# A minibinder against a putative aldolase

The target was putative 4-hydroxy-4-methyl-2-oxoglutarate aldolase.

Target sequence: MNNEDKELLELFEPLRVADVRDGMDWAGYHHYGTLDYKIRPLYRTKAVGIAKTARYMPYEGPDPMVTGDEYTKWSNWYYGNVCIYPWFDEIEDGHFLAIDVSGVDAGLMGSENALGAKIKGARGFVMNGGGIRDTDEVIKEEIPVWSYFVSQKMDQVRIRYDAKDIPVSIGGVVICPGDIIVADGDGVIAVPRKIAKDVAKYAHRELFNDKNARREKYEKLGWELDESVVNNQVKYEG

Starting binder: MSLEKLEKRYEKLVKEYEALKKKGKLTAWVKITLENVEDNLEAVKAGDPEAKKKKKLAKALLKAIRERIKKLQKE

Predicted complex (target, then binder):
């Protein structure tokens, strides 16, 4: 992560998707950034990160004509040659994985490799299809994932690697490597890197006004204040 | 709190921000939050009908900035 990445993470970490949507509107981008509303989080969670991109496509080759132990050998070959993960060892703290899975019903990520990505510092995943399985563990382990649906299936004969570190289209939005992704219960928004600091300025203006107004209402209700109504919420520190 | 006192707190925190920035600390949030304070104080000076609310927000933001600066000074 370079210094600009760290500044952007600092700026966006406290923002809600709705704040960022407002920031995009003030920057003149009313029609762009919001991913398809059907892309939902597996559980109520939040994540902010720098886009790391990959694309996978439907597998177009023949079924293996083997079962059992011979299938195991073929399956090992498939993961070594066809459905590879060359971006995985490149994950850095602060990355948000934006993976185009071409709408395929396959669990590209399962409990083990998603946990491995979290250990490397991945902040979350957004995928335009299945892309995820083993979700009982994924949710328990607090791994943030946004997708169209949950899969039961391994990758073999279903999905193959295409490319990494390229623009991807997910939920009707182009996400380039290095863009900012903000995600929460309202969905996912992608912010073009070029305008990200301007968007953050306008988004923070909206957040500060919202927090102050909501704090007054918490006090009238006699409610204890929480982080959602206080202004010192800086979560990313480098 | 008076506008004059808020302005003095703002000016002090700008100087502390500049010193931390010169040392290479992560100060982007401090910068944009100081800008928000400045916008509110300028509105109060211009006779904004919501001056009381804007002074209250400015005070809250100045407190948040001070807390962030204290953390940065310890790093």
């Amino acid at each position: 992560m370079n210094n600009e990445d760290k500044e952007l993470l600092e700026l966006f970490e406290p923002l809600r998707v709705a704040d960022v949507r407002d920031g995009m509107d003030w920057a003149g981008y009313h029609h762009y950034g919001t991913l398809d509303y059907k892309i939902r989080p597996l559980y109520r969670t939040k994540a902010v990160g720098i886009a790391k991109t990959a694309r996978y496509m439907p597998y177009e080759g023949p079924d293996p004509m083997v079962t059992g132990d011979e299938y195991t050998k073929w399956s090992n070959w498939y993961y070594g040659n066809v459905c590879i993960y060359p971006w995985f060892d490149e994950i850095e703290d602060g990355h948000f994985l934006a993976i185009d899975v071409s709408g395929v019903d396959a669990g590209l990520m399962g409990s083990e490799n998603a946990l491995g990505a979290k250990i490397k510092g991945a902040r979350g995943f957004v995928m335009n299809g299945g892309g995820i399985r083993d979700t009982d563990e994924v949710i328990k382990e607090e791994i943030p994932v946004w997708s169209y649906f949950v899969s039961q299936k391994m990758d073999q004969v279903r999905i193959r690697y295409d490319a990494k570190d390229i623009p991807v289209s997910i939920g009707g939005v182009v996400i380039c490597p290095g863009d900012i992704i903000v995600a929460d219960g309202d969905g996912v928004i992608a912010v073009p890197r070029k305008i990200a600091k301007d968007v953050a300025k306008y988004a923070h203006r909206e957040l500060f006004n919202d927090k102050n107004a909501r704090r007054e209402k918490y006090e009238k209700l006699g409610w204890e204040l929480d982080e959602s109504v206080v202004n010192n919420q800086v979560k990313y520190e480098g | 709190m008076s506008l004059e006192k808020l302005e003095k707190r703002y000016e002090k925190l700008v100087k502390e921000y500049e010193a931390l920035k010169k040392k290479g600390k992560l100060t982007a949030w401090v910068k944009i939050t100081l800008e928000n304070v400045e916008d509110n104080l300028e509105a109060v000076k211009a006779g904004d009908p919501e001056a009381k609310k804007k002074k209250k927000l400015a005070k809250a933001l100045l407190k948040a900035i001070r807390e962030r600066i204290k953390k940065l000074q310890k790093e």

Nothing was measured at the bench; all structures and outcomes here were computed predictions.

## The binder's loop and helices 2 and 3

Think of binder swaps Leu26→Ala + Ala28→Val + Glu67→Asn as a large downgrade to predicted binding from the start. Loop residue Leu26 had rested against target Lys6, Glu7, Glu10, Tyr236 and Glu237, Ala28 against target Glu7 and Leu11, and Glu67 had hydrogen-bonded to target Asn232. The mutant could not be placed reliably. Trimming the leucine may have cost packing, but its effect was not isolated.

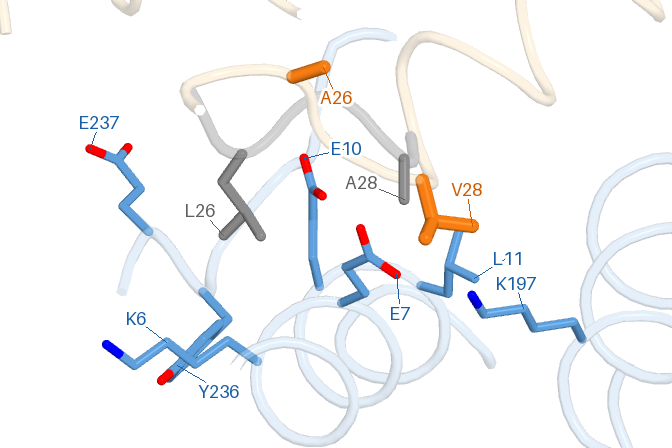
Leu26→Ala + Ala28→Val laid onto the earlier pose, with old side chains gray, new ones orange and target residues, including Glu7, Glu10 and Leu11, blue. Each close-up shows one of several predicted models, with close polar atoms joined by dashes; a bond that most other predictions lack is treated as absent in the text.

In the Ala64→Thr mutant, predicted binding was far weaker than in the starting design. Ala64, on helix 3, had nestled against target loop residues Asn231 and Asn232. The docking became uncertain, perhaps because threonine branches close to the backbone and suits helices poorly.

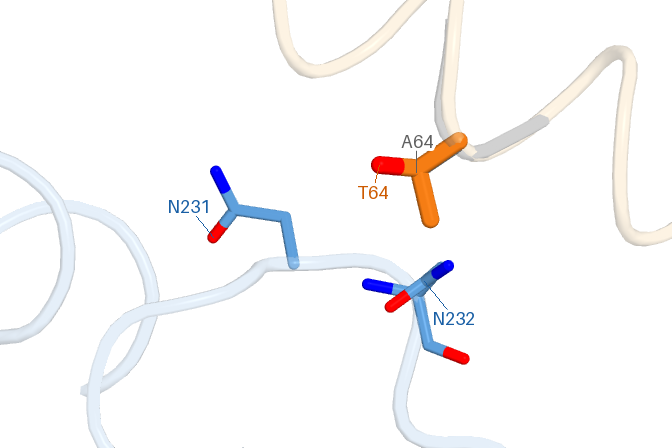
Ala64→Thr laid onto the earlier pose beside target Asn231 and Asn232.

For Ala64→Gln + Arg68→Tyr, modelled binding deteriorated relative to the start, and no dependable arrangement emerged. Binder Arg68 had formed salt bridges with target Glu10 and Glu237. Neutral tyrosine cannot replace those, though the glutamine may also have mattered.

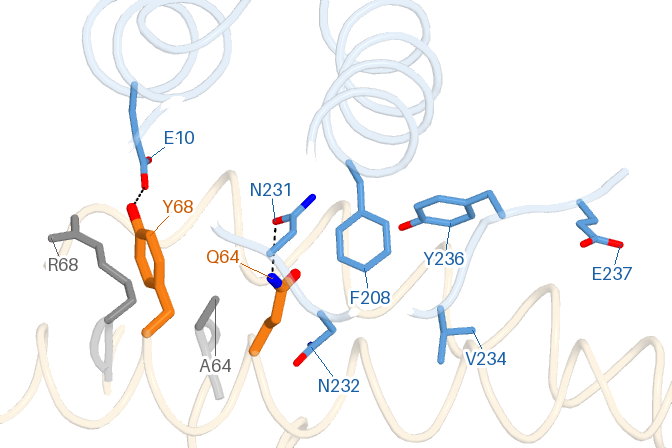
Ala64→Gln + Arg68→Tyr with target Glu10, Asn231, Asn232 and Glu237.

The Thr33→Asp + Leu57→Ile + Ala60→Thr mutant was predicted to bind far less tightly than the start. Binder Thr33 had touched target Phe208, Leu57 had met target Asn212, and Ala60 had grazed target Asn231. A charge beside the phenyl ring may have been costly, but the complex was too uncertain to tell.

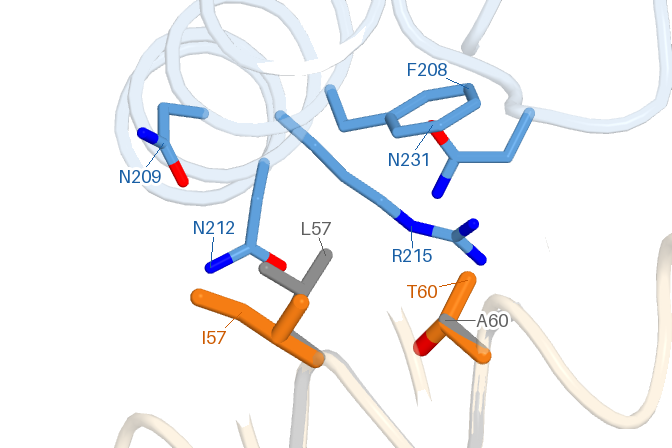
Leu57→Ile + Ala60→Thr laid onto the earlier pose near target Phe208, Asn212 and Asn231.

Ala28→Tyr amounted to a large downgrade in predicted binding. Early in helix 2, Ala28 had lain against target Glu7 and Leu11, with a backbone hydrogen bond to target Glu10. The mutant found no convincing placement, suggesting that the starting interface did not readily accommodate the ring.

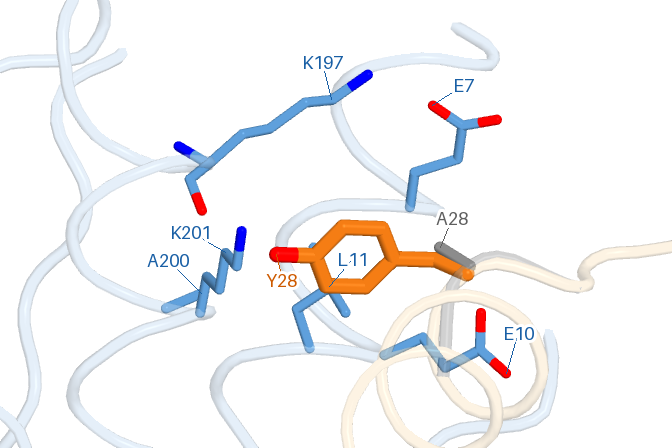
Ala28→Tyr laid onto the earlier pose near target Glu7, Glu10 and Leu11.

## Around target Lys201 and Phe208

In the Ile32→Val + Leu57→Asp + Ala60→Gln mutant, predicted binding was stronger than at the start, making it the best design so far. Val32 retained the contact with target Leu11 and added Lys201. Position 57 moved from target Asn212 to Phe208, while Gln60, longer and more polar than alanine, reached that ring and hydrogen-bonded to target Asn212. Helix 2 gave up its backbone hydrogen bonds to target Glu10 as binder Trp29 met target His204, and binder Glu35 and Asn36 engaged target Lys201. No single swap could be credited.

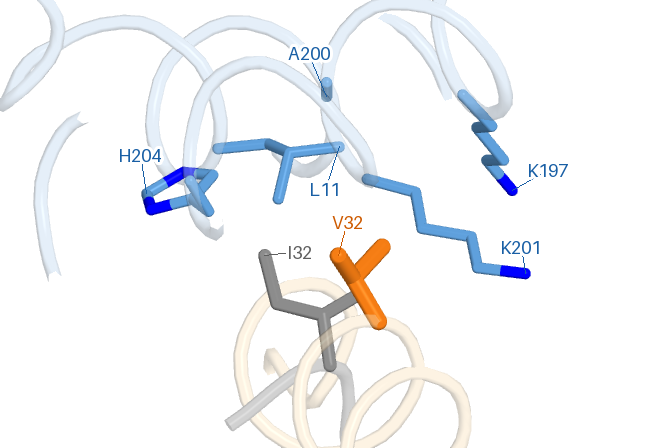
Ile32→Val with target Leu11, Lys201 and His204.

For Leu3→Ile + Asp57→Tyr + Gln60→Glu, computed binding deteriorated against the best design so far. Position 3 stayed off the interface. Tyr57 spread beyond target Phe208 to Asn209 and Asn212, and Glu60 exchanged the hydrogen bond to target Asn212 for a salt bridge with target Arg215. Binder Lys56 paired with target Glu216, but binder Trp29 left target His204. The added contacts apparently did not repay the losses.

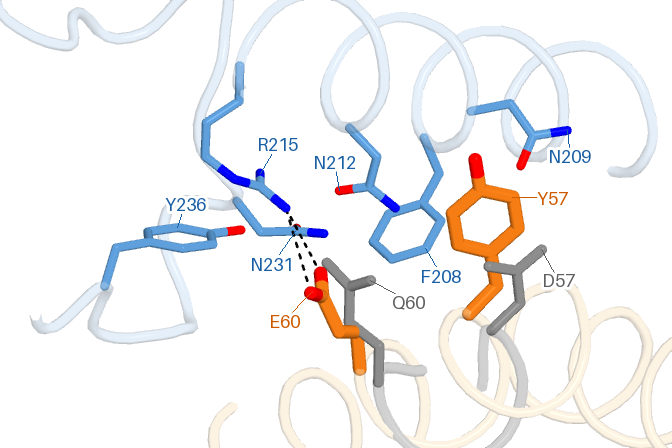
Asp57→Tyr + Gln60→Glu with target Phe208, Asn209, Asn212 and Arg215.

The Asn40→Trp mutant was expected to bind far less tightly than the best design so far, and its placement was unreliable. Asn40, on helix 2, had made no lasting target contact, so the contacts did not explain the drop.

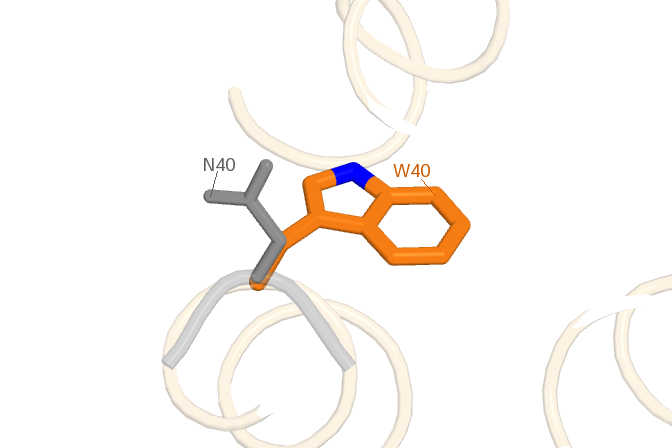
Asn40→Trp, with no target residue close enough to draw.

## Binder helices 1 and 2 and the target's N-terminal helix

Think of Ala28→Tyr + Val37→Ala + Lys63→Ala as an upgrade to predicted binding; all three swaps were carried forward. Where alanine had touched target Glu7 and Leu11, Tyr28 also covered target Glu4, Leu8 and Lys197, with a hydrogen bond to Glu4 and a backbone one to Glu7. The pose shifted: binder Thr27 gained a backbone hydrogen bond to target Glu7, and binder Trp29 lost target His204. Positions 37 and 63 had no steady contacts. Since Ala28→Tyr alone had hurt the starting design, its value probably depended on the accompanying or earlier swaps.

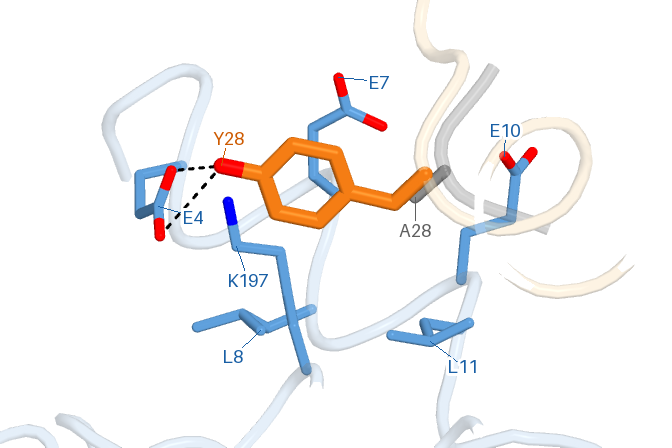
Ala28→Tyr with target Glu4, Glu7, Leu8, Leu11 and Lys197.

In the Tyr10→His mutant, modelled binding was stronger than in the best design so far, and the swap was kept. This helix 1 position made no persistent target contact before or after, and binder Arg68 lost its salt bridge to target Glu10. The contacts left the gain unexplained.

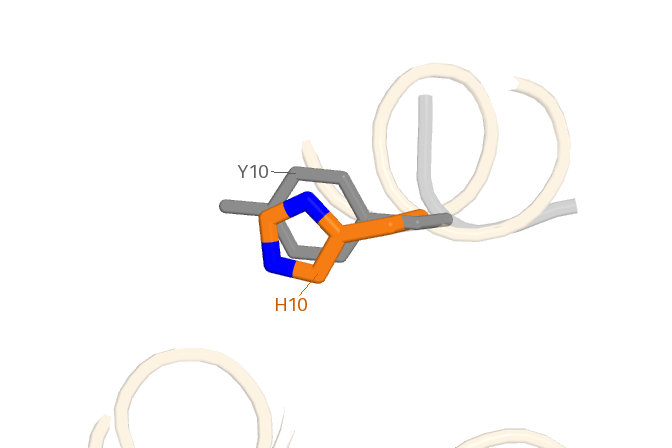
Binder Tyr10→His, with no target residue near enough to show.

For Tyr28→His + Asn36→Glu + Gln60→Lys, predicted binding deteriorated sharply, leaving no trustworthy pose. The swaps replaced the broadly packed tyrosine, Asn36 with its hydrogen bond to the backbone of target Lys201, and Gln60, then bonded to target Asn212 and Tyr236. Any of these could have contributed.

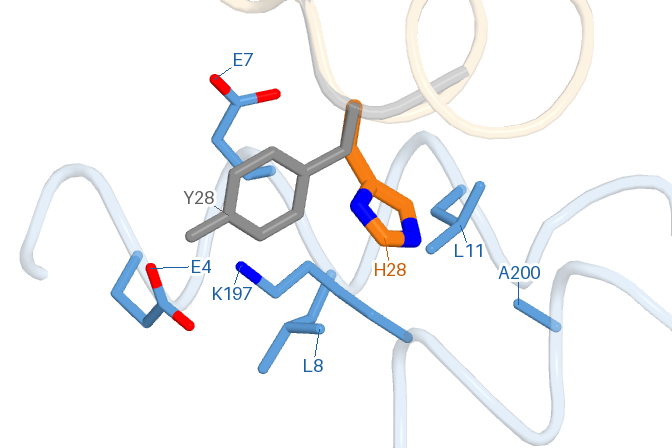
Tyr28→His laid onto the earlier pose near target Glu4, Glu7, Leu8 and Leu11.

The Tyr28→Ile + Glu35→Asp mutant was predicted to bind far less tightly than the best design so far. Ile28 held target Glu7, Leu11 and Lys197 but lost Glu4, Leu8 and the hydrogen bonds. Asp35 still touched target Lys201. Binder Leu26 slipped off target Glu10, while binder Arg68 regained its bridge there. Losing tyrosine's ring and hydroxyl seemed the likeliest cause, though it was not tested alone.

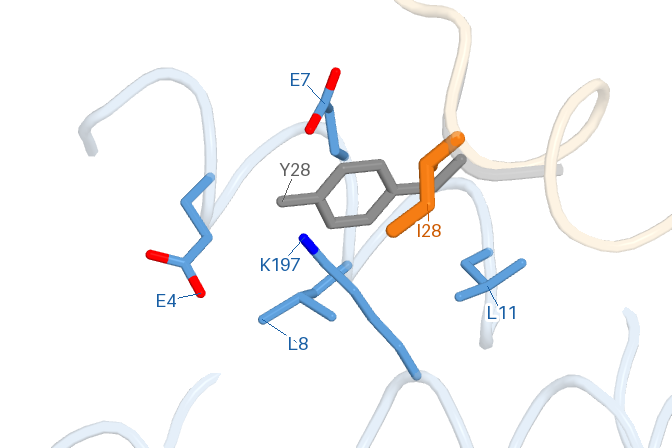
Tyr28→Ile with target Glu4, Glu7, Leu8, Leu11 and Lys197.

## Target Arg205, Phe208 and the C-terminal loop

Asn40→Trp + Ala64→Leu counted as an upgrade to predicted binding and became the best design so far. Unlike asparagine, Trp40 reached target Arg205 and Phe208. Leu64 extended from target Asn232 to Phe208, Asn231 and Gln233. Binder Asn36 gained a hydrogen bond to target Arg205 and binder Trp29 recovered target His204, while binder Val32 left target Leu11. The larger nonpolar side chains plausibly helped bury the phenyl ring. Given its earlier result, tryptophan may have needed Leu64 or the intervening swaps.

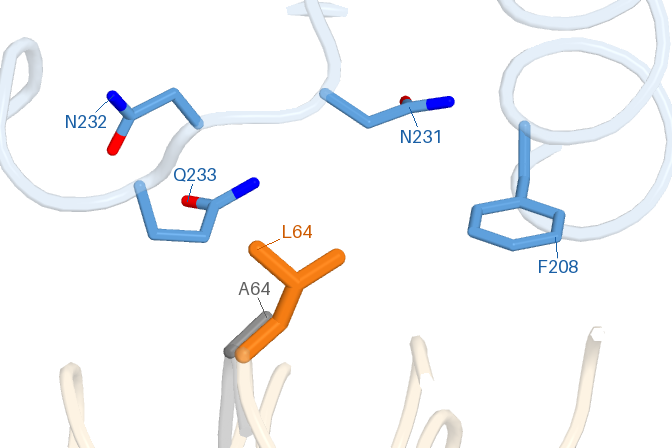
Ala64→Leu with target Phe208, Asn231, Asn232 and Gln233.

In the Glu35→Asp + Asn36→Asp + Arg68→Thr mutant, computed binding was far weaker and the docking unresolved. Glu35 had leaned on target Lys201, Asn36 had hydrogen-bonded to that residue's backbone and to target Arg205, and Arg68 had only brushed target Glu10 and Gln233. Aspartate lacks asparagine's hydrogen-bond donor, a possible drawback even beside basic residues.

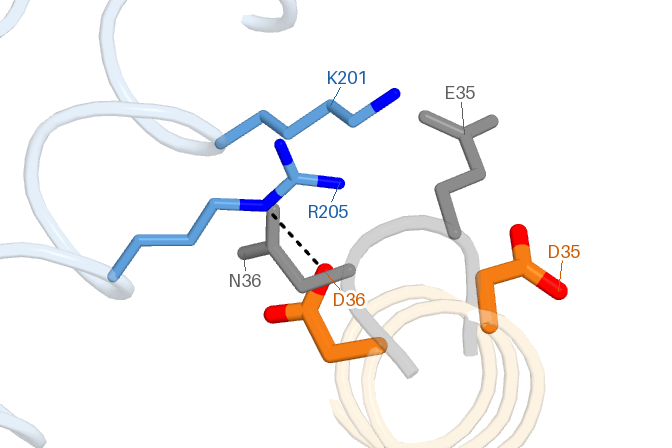
Glu35→Asp + Asn36→Asp with target Lys201 and Arg205.

For Leu61→Glu + Leu64→Val + Arg68→Lys, modelled binding deteriorated greatly. Glu61 put a charge where leucine had met target Phe208. The shorter Val64 lost that ring and merely skimmed target Asn232 and Gln233, while binder Trp29 and Trp40 lost target His204 and Arg205, respectively. A salt bridge from Lys68 to target Glu10 apparently could not offset the poorer packing.

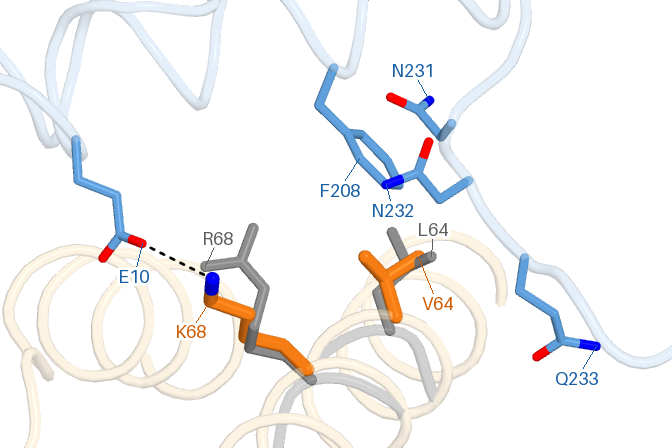
Leu64→Val + Arg68→Lys with target Glu10, Phe208, Asn232 and Gln233.

The Asp39→Pro + Arg68→Pro mutant was expected to bind far less tightly than the best design so far, with no credible placement. Asp39 had formed salt bridges with target Lys201 and Arg205, whereas Arg68 had scarcely reached the target. Besides removing those bridges, the prolines probably disturbed helices 2 and 3.

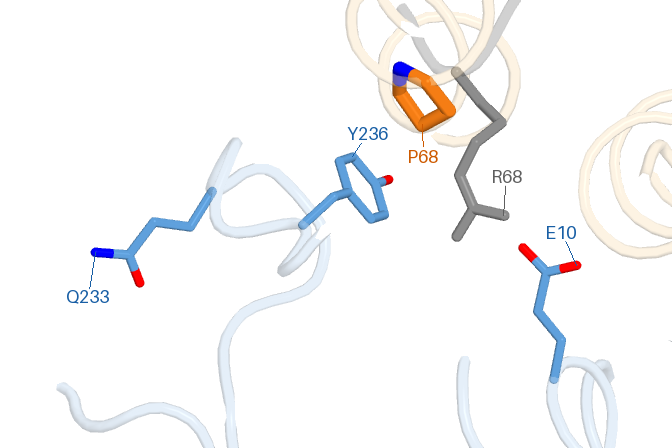
Arg68→Pro with target Glu10, Gln233 and Tyr236.

Think of Asp57→Lys + Leu61→Val as a large downgrade to predicted binding. Both original residues had bordered target Phe208, and the mutant's position became doubtful. Charge reversal, reduced cover for the ring, or both may have been responsible.

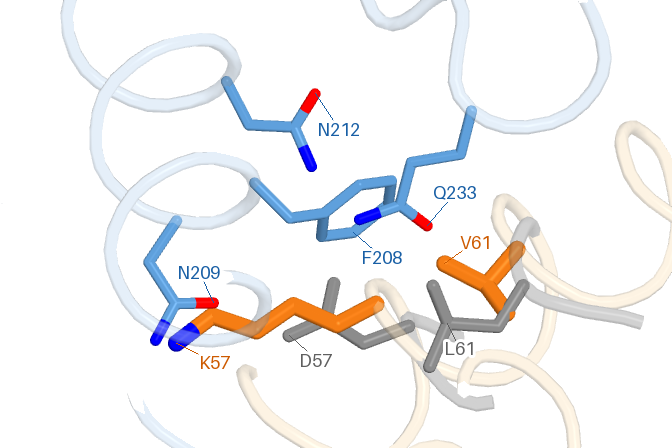
Asp57→Lys + Leu61→Val with target Phe208, Asn209, Asn212 and Gln233.

## The whole interface

The best design overall, predicted to bind far better than the start, carried Tyr10→His + Ala28→Tyr + Ile32→Val + Val37→Ala + Asn40→Trp + Leu57→Asp + Ala60→Gln + Lys63→Ala + Ala64→Leu.

Final binder: MSLEKLEKRHEKLVKEYEALKKKGKLTYWVKVTLENAEDWLEAVKAGDPEAKKKKKDAKQLLALIRERIKKLQKE

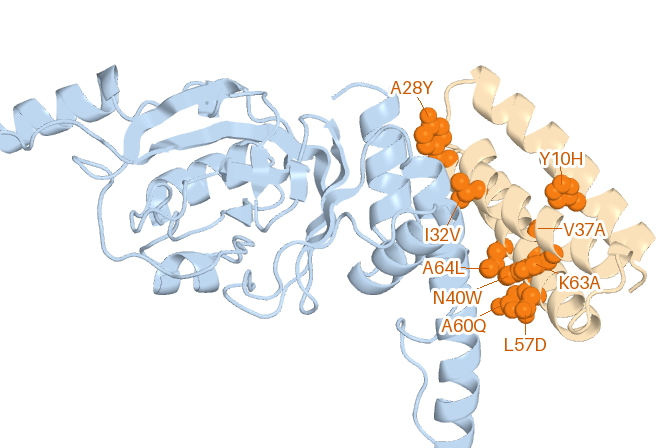
The final complex, with the target pale blue, the binder pale orange and side chains that differ from the start as orange spheres.

The predictions favored nonpolar cover for target Phe208 from binder Trp40, Leu61 and Leu64, edged by Asp57 and by a neutral amide, Gln60, bonded to target Asn212. At the target's N-terminal helix, they favored binder Leu26 and a hydrogen-bonding aromatic, Tyr28. Around target Lys201 and Arg205, they favored a compact Val32, an amide at binder position 36 and acids at 35 and 39.

They disfavored mutants with helical prolines, threonine or valine at binder position 64, acids at 33, 36 or 61, or replacements for an established Tyr28, although most of these swaps were tried only in combination. Context mattered too: Tyr28 and Trp40 each lowered predicted binding when added alone to an earlier design, and were favored only alongside other swaps.